# Minibinder mutations at the interface with TsaE

The target was the tRNA threonylcarbamoyladenosine biosynthesis protein TsaE from Alkalibaculum.

Target sequence: MKLRSNSPNETYDLGFTLGSYIEWGLIVCIEGEMGAGKTALSQGIIRGLGVVEKYITSPTYTLVNEYKVRDLSIYHFDVYRVGDYDELSAIGFEEYFNEGSIVVIEWADMIRENLPDNSIWINIERVDHENLREISIKGIEKLKKPLREELRKWEKI

Starting binder sequence: DAEREEARRIALFQARQEALSRRIRRRIRRGGGRDRREARERARRQARVLARMIEDHRAAIARDPEAFSEAQRQLIPFLERLIAEGQ

Computed backbone of the complex, before any changes:
């Protein structure tokens, strides 16, 4: 599925819509170049999952931020600074994956081969217009059924 | 407020890393052969990640000291303690 965003606000809103349809236990993997909008997308997703905290910040320097919505644990990773999967494993990365959690990973392509099949992959790319982004989603069938109709707002016009 | 929310998230991270470090140290003390070697290797990998986090935090704080809360600043000595305890 291919989608378009015309601004950081639209990227955030797309993330919010996606977050509203993510089932517990899923892993949301975000890839794209520096400045493509991974953080805006991640913030939207986390807000759409129901996080009400005033600020959702990128965990680039802390590696992970943890949020809780009732019984759901939400873990937001940025693995940009990590050398390889073994380093992530050494600090307990696998302990964050369970049926009571959702994991959102920025720069996930750096550890792609180590991530399980129940992951959803979102690619965000710049195109030749400054604010224009192309967003591709793999694994959309793992999301709740009405999502495809909700995403029509961002489909190519 | 924003600072309180962030301090809580940092505290959760600290608690998880402290619990993990205790488990690694226990395996080093109680493990035999292969298990002990694996736990020591994991401790070295953990230390490298934590040291990199310290370096990145120090560099970021040096560039913009007013952008960092006390909880963020206190993360450095916390990580240094975990590295030292893992040796």
């Amino acid at each position: 599925m291919k989608l378009r965003s015309n601004s950081p606000n639209e990227t955030y809103d797309l993330g919010f819509t996606l977050g509203s349809y993510i089932e517990w236990g899923l892993i949301v993997c975000i890839e794209g170049e520096m400045g493509a909008g991974k953080t805006a997308l991640s913030q939207g997703i986390i807000r759409g999952l129901g996080v009400v905290e005033k600020y959702i910040t990128s965990p680039t320097y802390t590696l992970v931020n943890e949020y809780k919505v009732r019984d759901l644990s939400i873990y937001h990773f940025d693995v940009y600074r990590v050398g390889d999967y073994d380093e992530l494993s050494a600090i307990g990365f696998e302990e964050y994956f369970n049926e009571g959690s959702i994991v959102v990973i920025e720069w996930a392509d750096m550890i792609r081969e180590n991530l399980p099949d129940n992951s959803i992959w979102i690619n965000i790319e710049r195109v030749d217009h400054e604010n224009l982004r192309e967003i591709s989603i793999k694994g959309i069938e793992k999301l709740k059924k009405p999502l495809r109709e909700e995403l029509r707002k961002w489909e190519k016009i | 407020d924003a600072e309180r929310e962030e301090a809580r998230r940092i505290a959760l991270f600290q608690a998880r890393q402290e619990a993990l470090s205790r488990r690694i140290r226990r395996r080093i003390r109680r493990g035999g052969g292969r298990d002990r070697r694996e736990a020591r290797e994991r401790a070295r990998r953990q230390a490298r990640v934590l040291a990199r986090m310290i370096e990145d935090h120090r560099a970021a704080i040096a560039r913009d000291p007013e952008a960092f809360s006390e909880a963020q600043r206190q993360l450095i000595p916390f990580l240094e303690r975990l590295i030292a305890e893992g040796q």

All structures were predicted, and every statement about binding came from computation on those structures rather than from measurement.

## The binder's first helix and the target's V64–Y67 strand

Trial 1 combined F13Q in the binder's first helix with L50V in its second, and predicted binding was far weaker than for the starting design. F13 had rested against target V64, while L50 had only grazed target I91. The variant could not be placed reliably on the target, so its contacts were unknown. Exchanging an aromatic ring for a polar amide may have removed useful hydrophobic contact, and the shorter, branched valine may have suited the helix less well. The two effects were not separated.

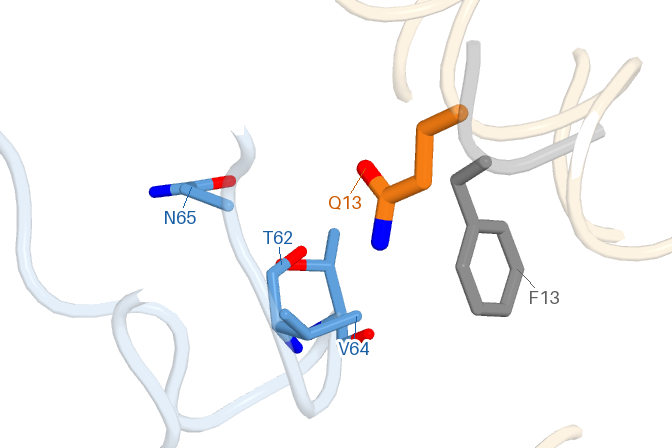
F13Q near target T62, V64 and N65, with the variant overlaid on the earlier design's pose, the old side chain in gray, the new one in orange and target residues in blue. Dashes in these pictures mark polar contacts in a single prediction; some don't hold up in repeat predictions, and the text doesn't count them.

Trial 2 introduced E5Q and R9A in the first helix, giving a predicted loss. Binder E5 had lain close to the like charge of target E53. The neutral Q5 avoided that pairing, lay against target E53 and Y55, and hydrogen-bonded to the Y55 backbone. Binder R9 had formed a salt bridge with E53 and stretched along target N65, E66 and Y67, whereas A9 scarcely reached N65. Binder F13, R42 and M53 also lost packing contacts. Alanine may have been too short to support the binder against this strand, although E5Q could have contributed. The starting design was retained.

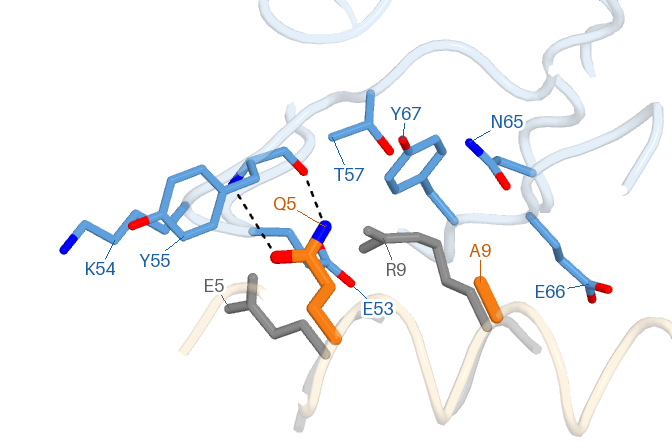
E5Q and R9A beside target E53, Y55, T57 and the N65–Y67 segment.

## Contacts near target Y61, A90 and I91

In trial 3, R42T and H57L in the second helix produced a predicted gain. Binder R42 had hydrogen-bonded to the backbone of target S89 and A90, and T42 kept only the packing against A90. Binder L57 lay against target Y61, as the histidine had, but offered the ring a wholly nonpolar surface. Elsewhere, binder R48 gained a salt bridge with target E87. The backbone bonds of R42 thus appeared dispensable, though neither mutation could be credited alone. Both were carried forward in the best design so far.

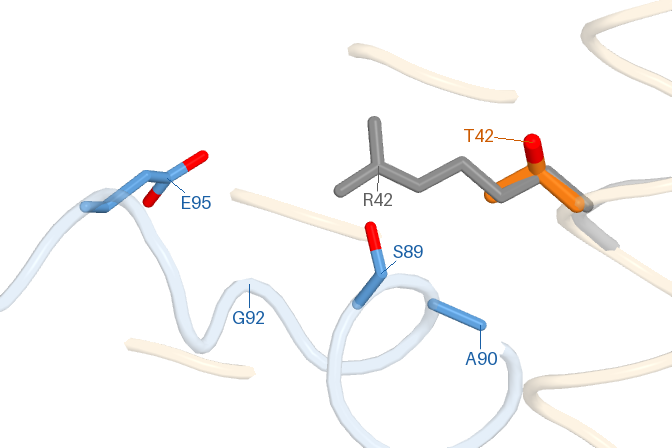
R42T next to target S89, A90, G92 and E95.

Trial 4 paired Q17W with M53H, and the variant was predicted to bind far worse than the best design so far. In the first helix, Q17 had hydrogen-bonded to the backbone of target I91, and W17 replaced that bond with packing. In the second helix, H53 gave up the methionine's contact with target T62, instead touching Y61 and bonding to its backbone. Binder Q46 also gained a bond to the target A90 backbone. These exchanges did not readily explain so large a loss, although either rigid ring may have fitted poorly where a flexible chain had been.

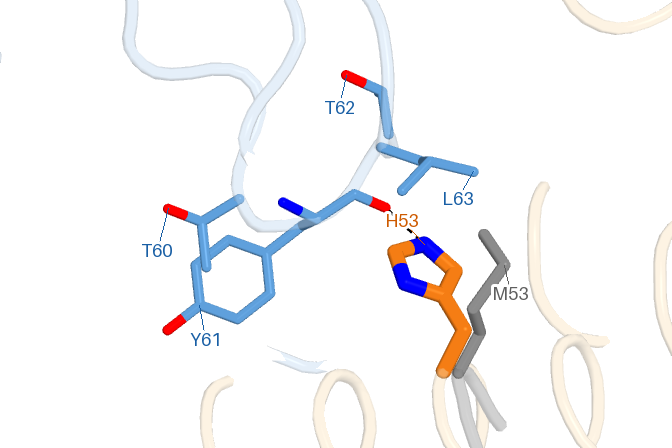
M53H alongside target T60, Y61, T62 and L63.

## Binder arginines facing target E66 and E87

With R16F and R52E in trial 5, predicted affinity was much lower. Binder R16, in the first helix, had formed a salt bridge with target E66, hydrogen-bonded to Y75 and packed against Y75 and Y96. Binder R52, in the second, had paired with target E87 and bonded to the backbone of R81. No dependable model of the new complex emerged. Phenylalanine could supply neither the charge nor the hydrogen bond of R16, and glutamate at position 52 would have faced a like charge, so either mutation was a plausible cause.

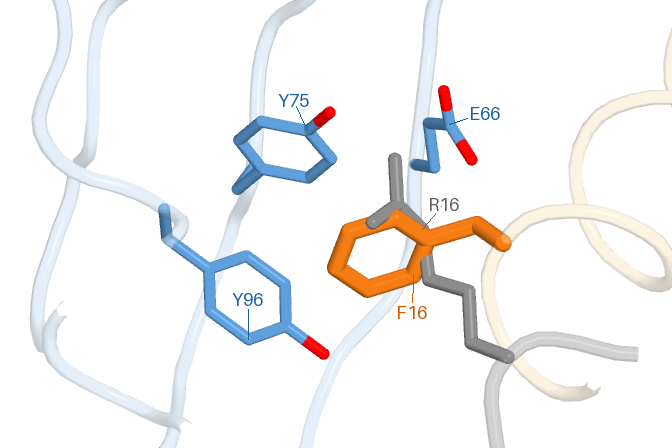
R16F among target E66, Y75 and Y96.

Trial 6 combined R16F with E5V and R48K, and the result was a large predicted loss. The binding geometry was again uncertain. Binder E5 had contacted target E53 and bonded to the backbone of K54 and Y55, while R48 had paired with target E87. Lysine preserved the charge at position 48, and valine removed a carboxylate from beside E53. R16F, shared with the previous trial, was a reasonable suspect but had not been tested alone.

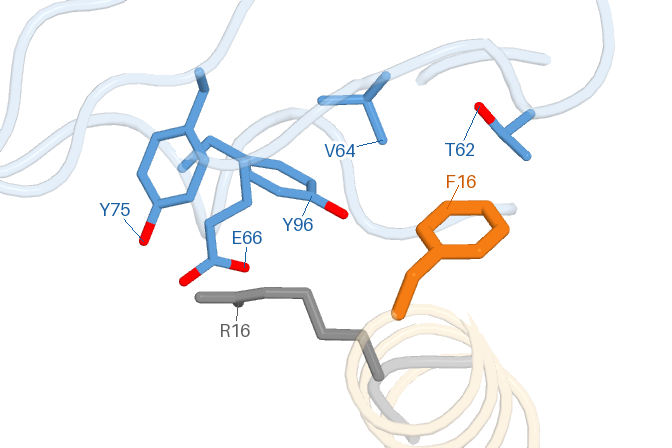
R16F overlaid on the earlier design's pose, with target T62, V64, E66, Y75 and Y96.

Trial 7 tested R48N alone and left predicted binding essentially unchanged. The shorter, neutral asparagine in the second helix lost the salt bridge with target E87 and made only marginal contact there, while binder D56 gained packing against target Y61. The bridge that had appeared in trial 3 therefore seemed to add little, perhaps because binder R52 already paired with the same glutamate. R48 stayed in the best design so far.

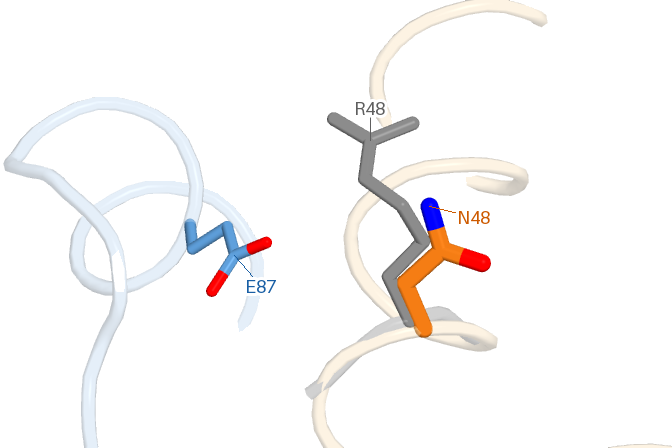
R48N opposite target E87.

In trial 8, R52Y and M53N made predicted binding much weaker. Binder Y52 hardly reached target R81 or E87, losing both the arginine's backbone hydrogen bond and its salt bridge. Binder N53 lay against target L63 instead of T62, and binder R9 gained contact with target E66. The contrast with trial 7 suggested that R52 was the more important partner for E87, although the neighboring mutation prevented a firm attribution.

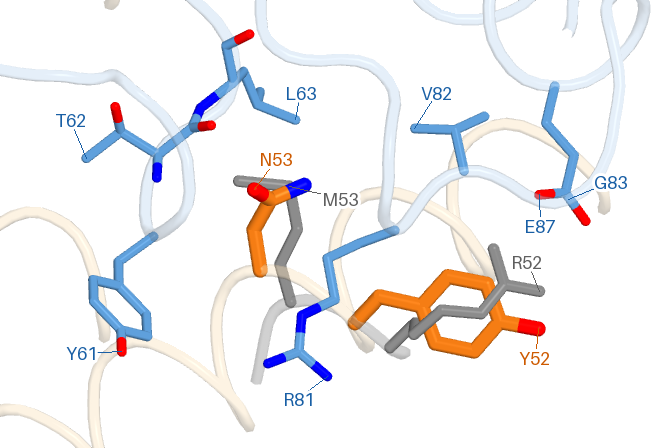
R52Y and M53N facing target Y61–L63, R81–G83 and E87.

Trial 9 brought together R16Q, I24Q and Q46L, and predicted affinity fell sharply. Binder Q16 hydrogen-bonded to target E66 and Y96 but lacked the salt bridge and the bond to Y75. Further along the first helix, Q24 lost the isoleucine's faint contact with target A90, while L46 in the second helix packed more fully against A90 and I91. Binder L12 and F13 lost their packing on target E66 and V64, respectively, and R52 lost its bond to the target R81 backbone. Neutral hydrogen bonds may have been a poor substitute for the charge of R16, though the other mutations could have shared the blame.

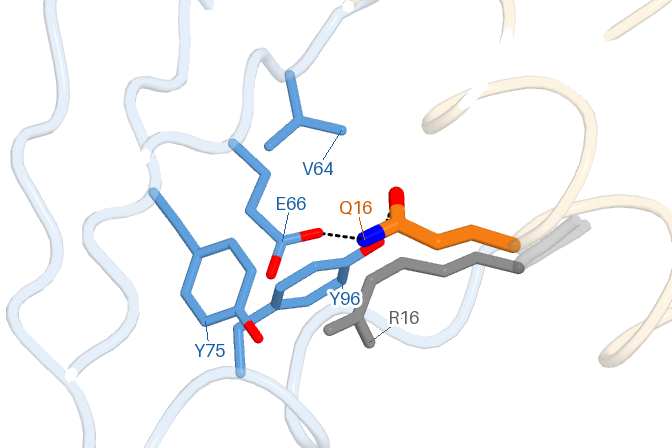
R16Q with target V64, E66, Y75 and Y96.

## The surface around target A90 and I91

The variant in trial 10 carried Q17W, L20V and A60L and was predicted to bind far worse. Binder Q17 and L20 had both engaged target I91, through a backbone hydrogen bond and hydrophobic packing, respectively. Binder A60, in the second helix, had sat against target Y61. The prediction did not settle on a trustworthy arrangement, so crowding by tryptophan or leucine, or the shorter reach of valine, remained conjecture. Q17W had now accompanied a large predicted loss in two different combinations.

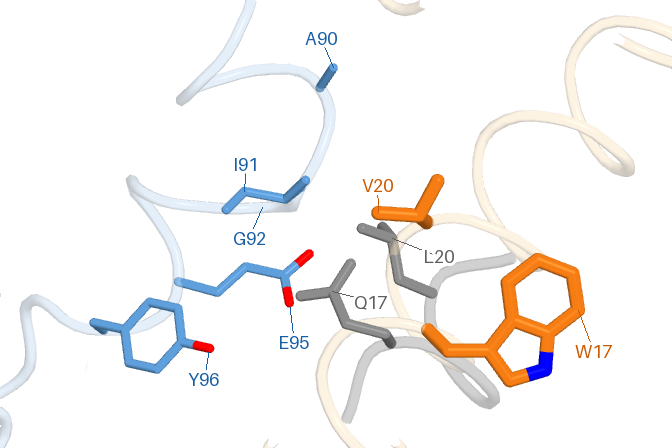
L20V and Q17W near target A90, I91, G92, E95 and Y96.

Trial 11 introduced A2R, Q46A and M53Q, and predicted binding was stronger. At the start of the first helix, R2 lay against target Y55, as the alanine had. In the second helix, A46 rested on target A90, which the longer glutamine had only brushed. Binder Q53 kept the contact with target T62 and added a hydrogen bond to the Y61 backbone. Binder R9 and D56 also gained packing on target E66 and Y61, respectively. A closer fit of the second helix may have helped, but the individual contributions were unresolved. All three mutations entered the best design so far.

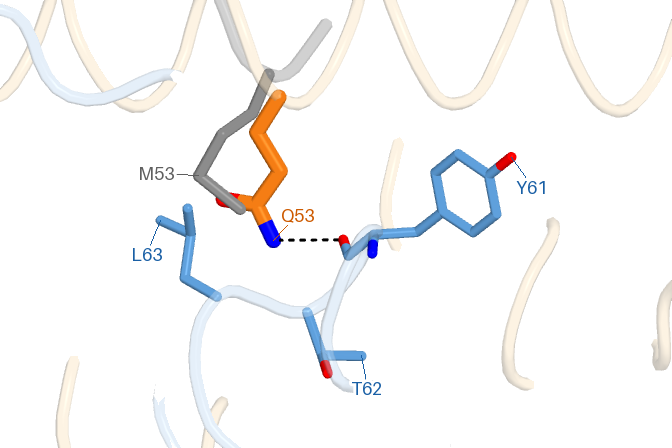
M53Q beside target Y61, T62 and L63.

Trial 12 made the single mutation L20H, which lowered predicted affinity. Binder L20 had packed against target I91. The histidine touched target A90, I91 and G92, and hydrogen-bonded to E95 and to the backbone of A90 and G92, while binder R45 lost packing against target E87. A richer set of contacts thus did not mean better predicted binding. The new bonds may not have repaid the cost of removing water from a polar ring beside the hydrophobic I91.

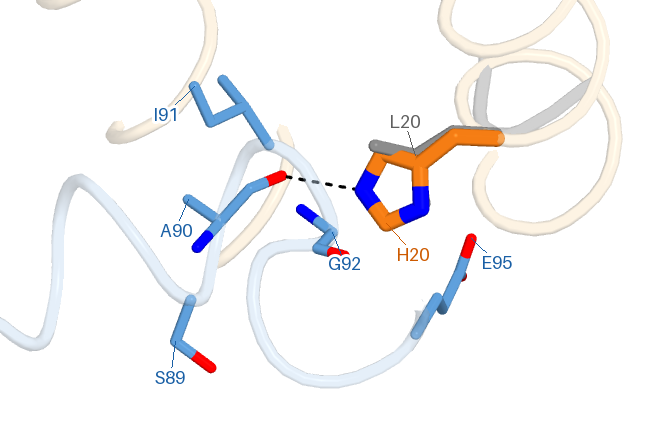
L20H against target S89–G92 and E95.

## The target's T60–Y67 segment

In trial 13, R9Q alone gave a predicted gain. Binder Q9 gave up the salt bridge with target E53 and the packing against E66 and Y67, but stayed against N65 and hydrogen-bonded to the E66 backbone. Nearby, binder E5 was no longer close to the like charge of E53 and gained packing on target Y55 and T57, and binder E6 also reached T57. Binder F13 and R16 lost packing against target V64 and Y75, respectively. Glutamine may have seated this end of the helix more favorably by bonding to the strand backbone, which the alanine side chain of trial 2 could not do. R9Q was carried forward.

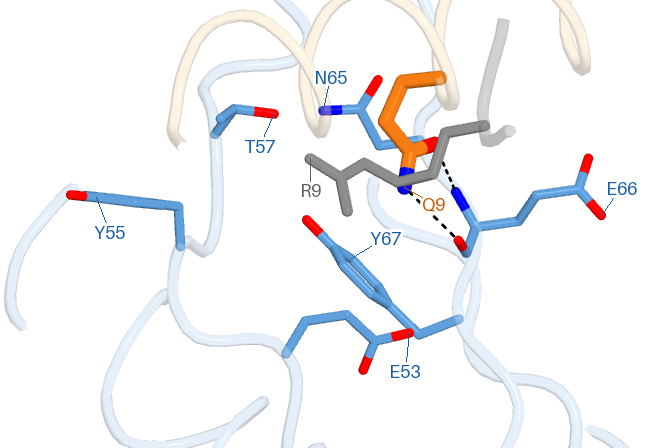
R9Q near target E53, Y55, T57, N65, E66 and Y67.

Trial 14 tested R16L alone, and predicted binding was far weaker. Binder L16 still packed against target Y96 but lost the salt bridge with E66 and the hydrogen bond to Y75. Binder L12 also lost contact with target E66, while L20 gained contact with target G92. This trial isolated the importance of position 16. Together with the phenylalanine and glutamine variants, it suggested that the site required a long, positively charged side chain.

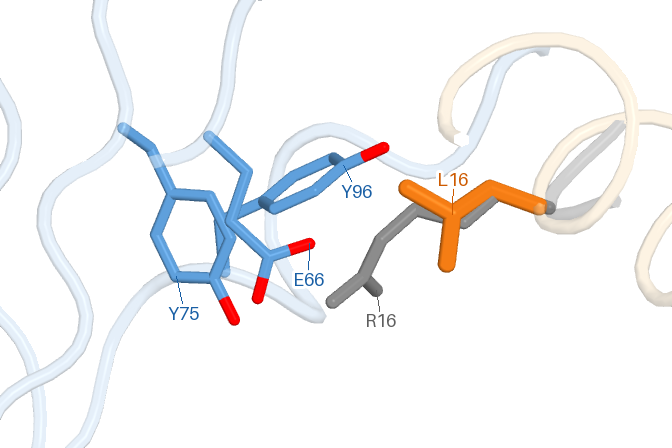
R16L with target E66, Y75 and Y96.

Trial 15 introduced Q53L, with no appreciable change in predicted affinity. In the best design so far, binder Q53 had come to bond to the backbone of target T60 and pack against L63. Leucine lost that bond but contacted target Y61, L63 and R81, and binder R52 gained packing on R81. Added nonpolar contact may have offset the missing hydrogen bond. Q53 was retained.

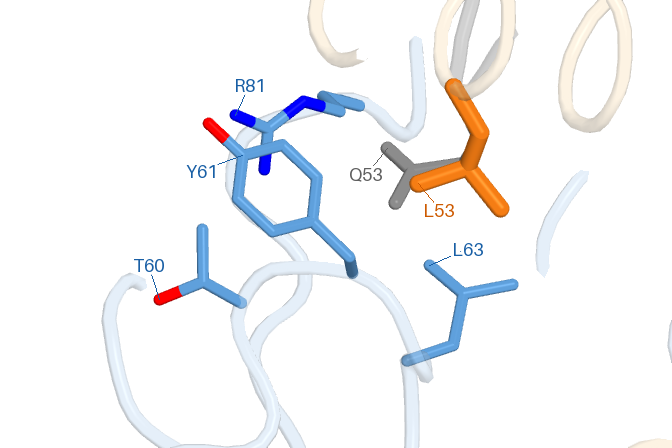
Q53L among target T60, Y61, L63 and R81.

## The resulting design and the target's preferences

The best design overall came from trial 13 and carried A2R, R9Q, R42T, Q46A, M53Q and H57L. It was predicted to bind far better than the starting design, and its interface was modelled with confidence.

Final binder sequence: DREREEARQIALFQARQEALSRRIRRRIRRGGGRDRREARETARRAARVLARQIEDLRAAIARDPEAFSEAQRQLIPFLERLIAEGQ

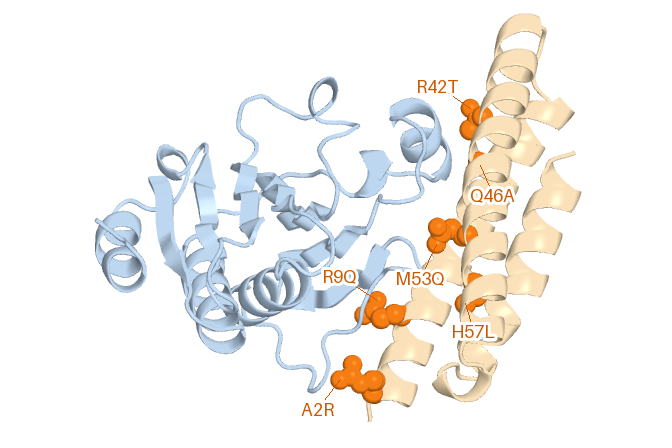
The whole final complex, with the target in pale blue, the binder in pale orange and the side chains that differ from the start as orange spheres.

The predictions most clearly favored arginine at binder position 16, pairing with target E66 between Y75 and Y96. Single mutations also favored leucine over histidine at position 20, against target I91, and glutamine over arginine at position 9, beside the target's strand backbone. Evidence from combined mutations supported keeping R52 for target E87 and the R81 backbone, Q17 for the I91 backbone, and F13 for hydrophobic contact, finally with target T62 and L63. It also supported the small T42 and A46 against target A90, and the nonpolar L57 against target Y61. Position 48 tolerated losing its charge, and position 53 accepted glutamine or leucine about equally.

The predictions argued against neutralizing position 16 or placing a polar ring at position 20 and, less directly, against tryptophan at 17, alanine at 9 or replacing R52. They favored a side chain whose chemistry matched its patch of the target over one that simply made more contacts.